Designing a minibinder for a pyrroline-5-carboxylate reductase dimerisation domain

The starting design is a 93-residue minibinder that lays its second strand alongside a strand of the target, a eukaryotic protein containing a pyrroline-5-carboxylate reductase dimerisation domain. The binder's helix and first strand rest against target helices. All structures and outcomes here come from a structural model, so they are plausible predictions that remain untested.

Target sequence: MTFGKIFDEIKQTLLNPEHPDKYKLEMHRVMLNSACAYGLGICAIDVEPDSSKLSPLLRTLLSSMAKLEYVPETQMDAACAIGGSGLAFAYYFINAMADGAFKVGLSRQMALKFAAKTVQSAAQSLLETGKHPGELRDSVCSPKGPAIYGIHVLDKADVASGITAAIEAAHKRAQELCAR

Starting design: GKKLVIIIQISPGSGGGSYFELLVPVMYDKDEDEEEEEEEEEIEKVIKLISEIIQKYIKNPDKSSSLVIVYDSDSNEIIVIDDDGNIKIYKIN

Here is the predicted structure of the unmutated complex.
Amino acid sequence: MTFGKIFDEIKQTLLNPEHPDKYKLEMHRVMLNSACAYGLGICAIDVEPDSSKLSPLLRTLLSSMAKLEYVPETQMDAACAIGGSGLAFAYYFINAMADGAFKVGLSRQMALKFAAKTVQSAAQSLLETGKHPGELRDSVCSPKGPAIYGIHVLDKADVASGITAAIEAAHKRAQELCAR
Amino acid sequence: GKKLVIIIQISPGSGGGSYFELLVPVMYDKDEDEEEEEEEEEIEKVIKLISEIIQKYIKNPDKSSSLVIVYDSDSNEIIVIDDDGNIKIYKIN
């Protein structure tokens, strides 16, 4: 049995001349990133979660797996790039930070734990305060301090540009795969 | 009774195991949206079981195949079908 055959059967039931107005067909495109397996993910859906276009039944089902975020269809591929592929990039950055912490003296286990906790702290404080990340970054940089020296190293290495380009590359590759 | 059919096709997205896409067609009687509160307890059991099936599928990052989950209120069963044609049936009491 194929997905197309099941879907076609539902459509034929709705198109039955004897009962053309009896049934409703509701259909939604949803993206779940892999962190949803841990209750920590992103669920993007193509309708407003609180609109009449999303039945309470489906809202309850989808909400049980993650917080629903409305993303219009024209932006869904971009949401997948940041919320899906971007998760891999976040793990990449955590691992690199942990290597740095290890190099300066933390055990491997503690380096990984602190790197993960540090990224978590930045993300959570941004979401809770609603402040711009540039403002939050400046608030933890003292004059002549180690943070601004580290930021200068990152700037010279074009890390910001690399991150932007990684998201664009993932987006472009996903579009190439869909076109086939 | 009132008719409800839920079908969930879940598959890896274009990025492989980094995200999953769902296509969720639902067919139900037009008259029943607000009046289904009395049957809410049975539907909650269905929702919980479907959610558990989806989360188990997501936790297996080596999956490159899709999964179909079907609930039909007439049979009051959940049927799960994988790409190899394996079928698992869950009865709802």

The binder's Phe20, Leu22, Val24, Val26 and Tyr28 make backbone hydrogen bonds along the target strand from Leu32 to Lys24. Its helix covers the target's Leu57, Leu61 and Met65, and its first strand meets the target's Phe3 and Ile10. Each design is compared with the template, the best design so far, and every replacement is in the binder.

What does Val24Ile + Met27Ile do? Val24 touches the target's Leu58, and Met27 lies against the target's Leu14 and Tyr23. The design ranks higher and becomes the template. Both isoleucines keep those contacts, with Ile24 also reaching the target's Val30 and Ile27 its Leu25. Isoleucine suits strands and may fill these hydrophobic spaces better, though either replacement could be responsible.

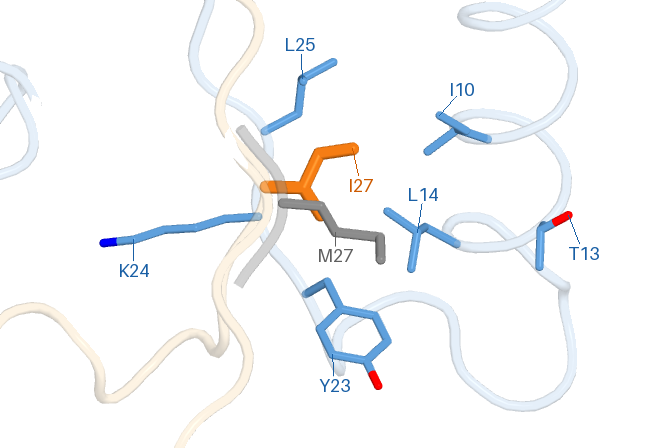
Met27Ile near the target's Leu14, Tyr23 and Leu25, with the old side chain gray, the new one orange and target residues blue. Throughout, dashed lines are the polar contacts of just the one model drawn; the text goes by what most predictions agree on, which may be fewer bonds.

How does Leu22Phe + Val26Ala fare? Leu22 sits against the target's Val30 and Leu32, and Val26 against its Glu26. This is a much poorer predicted binder. Phe22 keeps the same neighbours, while Ala26 retains only its backbone bond. The ring may be too bulky, the alanine too small, or both.

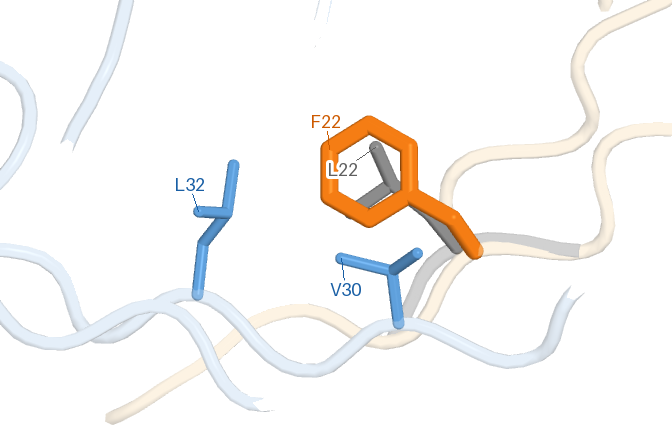
Leu22Phe beside the target's Val30 and Leu32.

What follows from Ser18Lys + Val26Ala + Lys30Leu + Ile50Thr? On the target, Ser18 hydrogen-bonds to Ser34 and Gly84, Val26 pairs with Glu26, Lys30 contacts Asp21 through Lys24, and Ile50 touches Leu61. The design ranks far lower, and the binder shifts position. Thr50 still meets the target's Leu61, but the other three lose their hydrogen bonds and nearly all contact. Weakening both ends and the middle of the paired strand probably lets it slip.

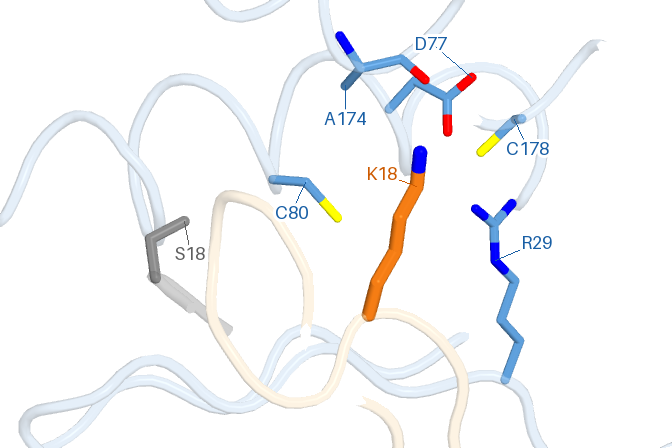
Ser18Lys, with the old binder laid onto the new pose, near the target's Arg29, Asp77 and Cys80.

Where does Leu23Lys + Ile43Leu + Ile58Val rank? The old residues touch the target's Met27, Leu57 and Ala37, respectively. It falls below the template. Lys23 now meets the target's Phe3, Leu43 stays on its Leu57, and Val58 touches its Ser34 and Ala37. A charge beside a hydrophobic patch may be costly, but its effect is not isolated.

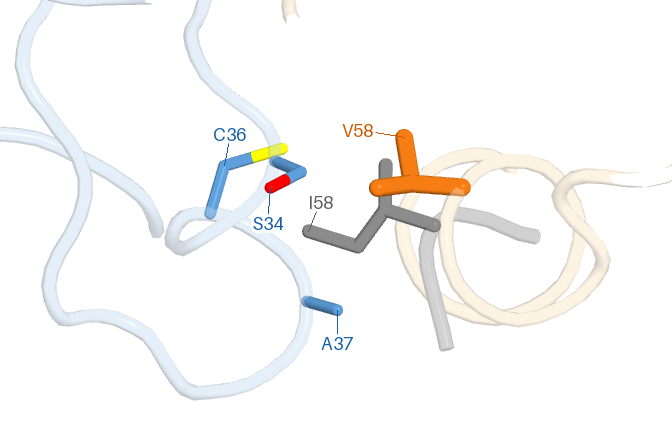
Ile58Val beside the target's Ser34, Cys36 and Ala37.

What about Val5Leu + Pro25Arg + Val68Ile? Val5 has no lasting target contact, Pro25 touches the target's Phe7 and Met27, and Val68 its Phe3. The result is a better predicted binder and the new template. Leu5 reaches the target's Ile10, Arg25 adds its Phe3, and Ile68 adds its Ile6. Longer side chains plausibly cover this helix more fully, and removing proline, which lacks a backbone NH, may steady the strand.

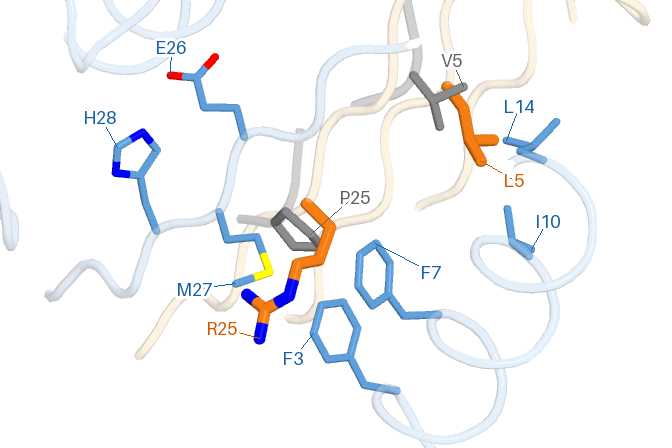
Pro25Arg and Val5Leu near the target's Phe3, Phe7, Ile10 and Met27.

How does the template respond to Lys3Ser + Leu22Met + Ile54Glu? On the target, Lys3 touches Tyr23, Leu22 touches Val30 and Leu32, and Ile54 touches Met65. The ranking drops sharply. The model cannot place this binder reliably, so no new contacts can be read. Putting glutamate's charge against methionine is one possible cause.

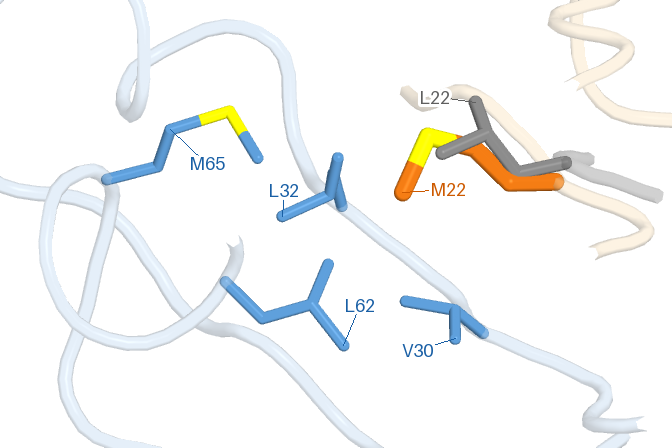
Leu22Met with the target's Val30, Leu32, Leu62 and Met65.

What comes of Ile7Leu + Ser14Gly + Val26Met + Ser51Ala? On the target, Ile7 touches Phe3, Phe7 and Ile10, Ser14 bonds to the Ala174 backbone, Val26 touches Leu58, and Ser51 bonds to Ser64. This design ranks higher, and all four replacements enter the template. Leu7 trades the target's Ile10 for Ile6, Met26 rests on its Glu26 and Leu58, Ala51 meets its Met65, and Gly14 only grazes it. Better nonpolar packing may outweigh the lost hydrogen bonds.

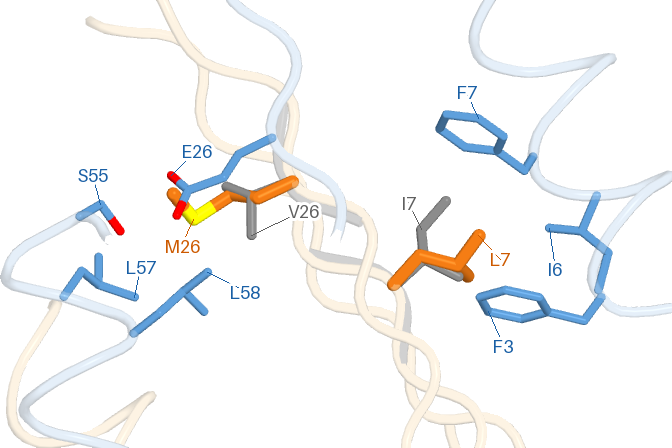
Val26Met and Ile7Leu near the target's Phe3, Ile6, Phe7, Glu26 and Leu58.

What happens with Ile24Val + Arg25Pro, which restores two starting residues? Ile24 pairs with the target's His28 and touches its Leu58, while Arg25 covers its Phe3, Phe7 and Met27. A far poorer predicted binder results. Val24 loses the backbone bond, and Pro25 touches only the target's Phe7. Proline probably distorts the pairing here, although the starting design makes that bond with the same two residues, so context seems to matter.

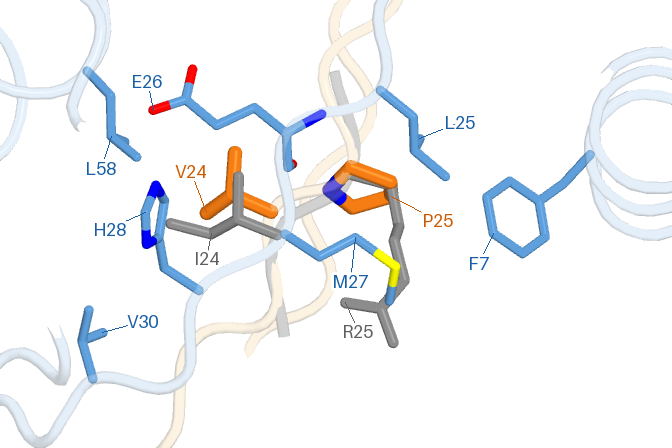
Ile24Val and Arg25Pro near the target's Phe7, Met27, His28 and Leu58.

How does Gln55Arg + Ile58Tyr compare? Gln55 bonds to the target's Cys36 backbone and touches its Ala37 and Met65, while Ile58 touches its Ser34 and Ala37. The design ranks lower. Arg55 loses the hydrogen bond, but Tyr58 gains one to the target's Leu32 backbone and spreads over the adjoining residues. The binder's Phe20 loses contact with the target's Ser34, so the added bulk may crowd this corner.

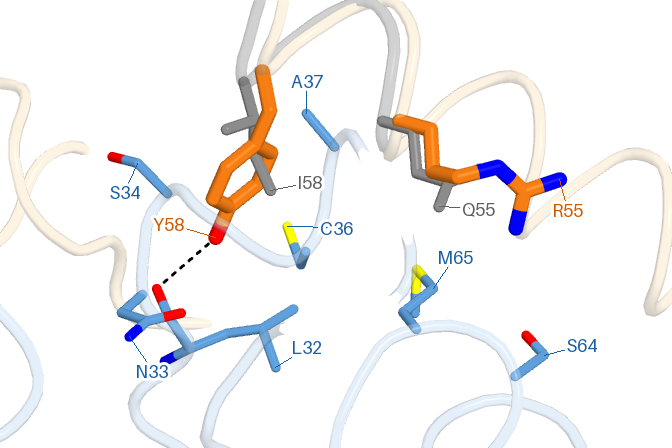
Ile58Tyr and Gln55Arg near the target's Leu32, Ser34, Cys36, Ala37 and Met65.

What is the effect of Lys3Phe + Leu7Val + Arg25Ile? On the target, Lys3 touches Leu14 and Tyr23, Leu7 touches Phe3, Ile6 and Phe7, and Arg25 touches Phe3, Phe7 and Met27. The template remains the better predicted binder. Phe3 of the binder meets the target's Leu57 instead, Val7 makes no lasting contact, and Ile25 keeps only the target's Met27. Together they seem to loosen the hold on the target's first helix.

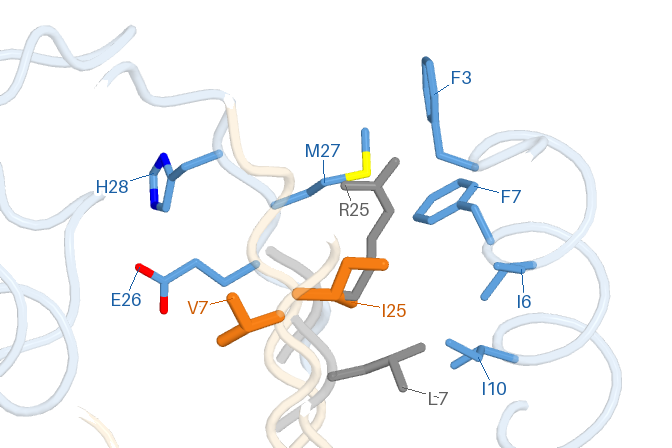
Arg25Ile and Leu7Val near the target's Phe3, Ile6, Phe7 and Met27.

And Leu7Glu + Arg25Ser, where both old residues lie against the target's Phe3 and Phe7? This design ranks far lower. Glu7 has no stable contact, and Ser25 only brushes the target's Glu26 and Met27. A charged side chain and a small polar one are likely poor partners for those aromatic rings.

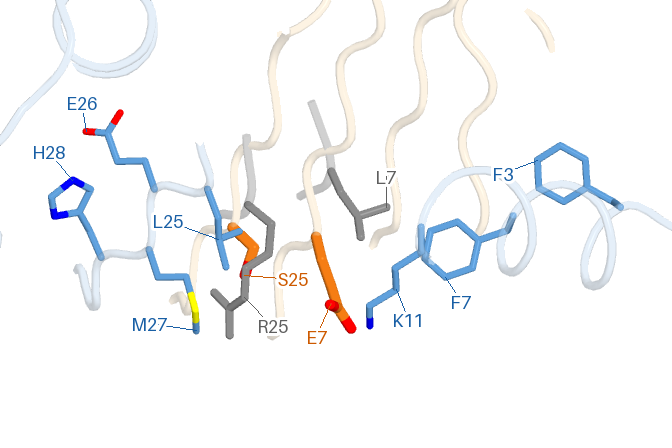
Arg25Ser and Leu7Glu near the target's Phe3, Phe7 and Met27.

How does Leu22Val + Tyr28Asp turn out? Leu22 touches the target's Val30 and Leu32, and Tyr28 its Lys24. The ranking is essentially unchanged, and the template stays. Both new residues keep those contacts and their backbone bonds. Valine appears sufficient at position 22, and position 28 may contribute mainly through its backbone.

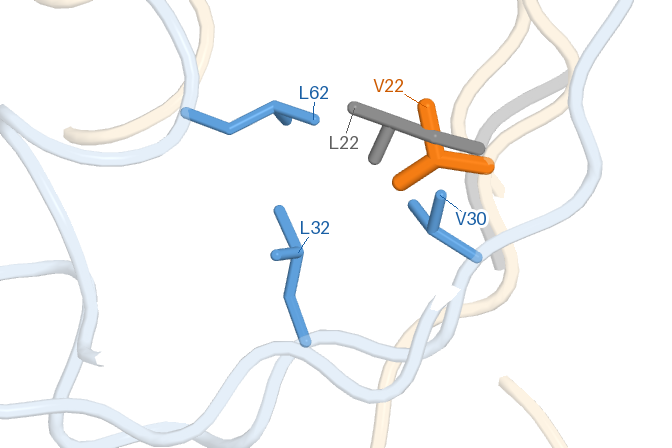
Leu22Val beside the target's Val30, Leu32 and Leu62.

What does Ser18Asp + Gln55Gly + Ile58Glu bring? Ser18 bonds to the target's Ser85, while Gln55 and Ile58 sit around its Ala37, with Gln55 also bonding to its Cys36. The design is a much poorer predicted binder. Asp18 keeps its bond, but Gly55 hardly reaches the target and Glu58 loses contact. The helix end probably loses its grip, and glycine may also destabilise it.

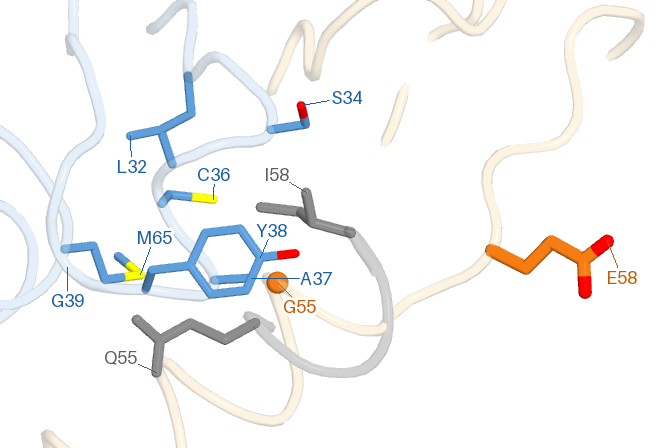
Gln55Gly and Ile58Glu near the target's Ser34, Cys36, Ala37 and Met65.

Where does Leu22Phe + Ile47Trp land? Leu22 meets the target's Val30 and Leu32, and Ile47 its Leu57, Thr60 and Leu61. It ranks far below the template. Phe22 keeps its neighbours, Trp47 trades the target's Thr60 for Leu58, and the binder's first strand loses contacts. Crowding is a reasonable guess: both designs with Phe22 fall steeply, although neither tests it alone.

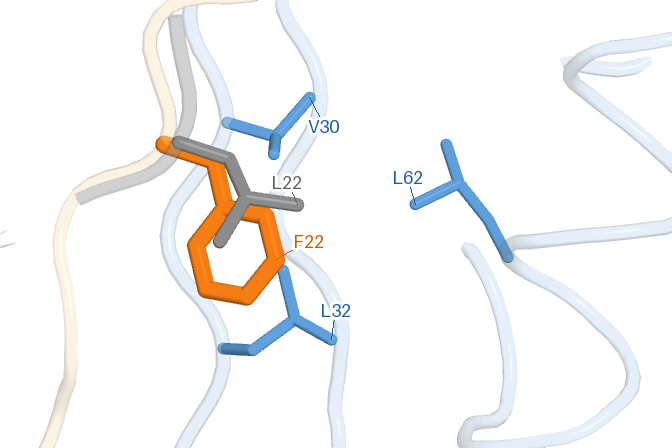
Leu22Phe beside the target's Val30, Leu32 and Leu62.

What results from Arg25Ile + Ile68Val? Arg25 covers the target's Phe3, Phe7 and Met27, and Ile68 its Phe3 and Ile6. The two designs rank about level, so the template is kept. Ile25 touches only the target's Met27, Val68 and Leu7 lose their contacts, and the binder's Lys3 gains a salt bridge to the target's Glu9. These contacts do not readily explain the tie. It does suggest that the earlier drop with Arg25Ile owes more to the accompanying Lys3Phe and Leu7Val.

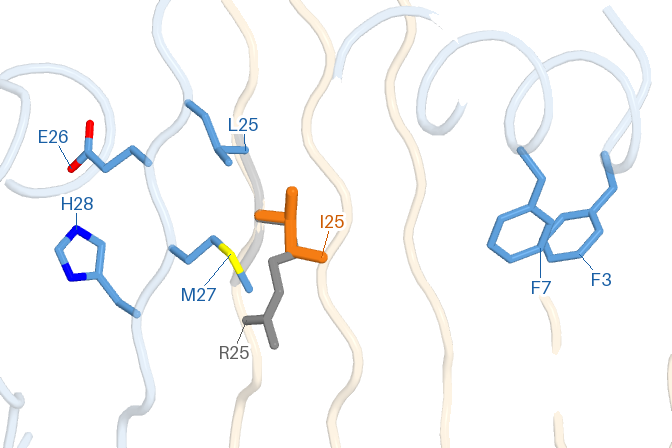
Arg25Ile near the target's Phe3, Phe7 and Met27.

The best design overall is the standing template, which carries Val5Leu + Ile7Leu + Ser14Gly + Val24Ile + Pro25Arg + Val26Met + Met27Ile + Ser51Ala + Val68Ile. It ranks far higher than the start, and its interface is predicted with confidence.

Final design: GKKLLILIQISPGGGGGSYFELLIRMIYDKDEDEEEEEEEEEIEKVIKLIAEIIQKYIKNPDKSSSLIIVYDSDSNEIIVIDDDGNIKIYKIN

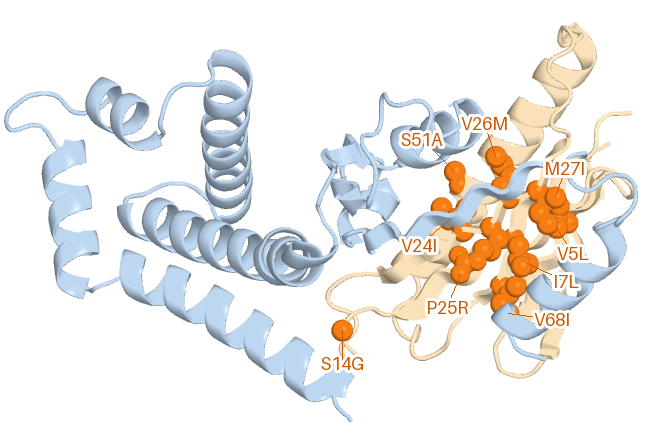
The whole final complex, with the target pale blue, the binder pale orange and side chains that differ from the start as orange spheres.

The predictions favor a binder strand that stays paired with the target from Lys24 to Leu32. Along it, they favor leucine or valine at binder position 22, isoleucine at 24 and 27, methionine at 26, and arginine or isoleucine at 25, with Lys30 anchoring the end near the target's Asp21. Leucines at binder positions 5 and 7 suit the target's hydrophobic first helix. On the binder's helix, aliphatic residues at 43, 47, 50, 51 and 54 cover the target's Leu57, Leu61 and Met65, while Gln55 and Ile58 hold the region around its Ala37.

Because the replacements come in groups, the warnings are inferences. The predictions disfavor large rings at binder positions 22, 47 and 58, glutamate at 7, 54 and 58, proline or serine at 25, alanine at 26 and glycine at 55.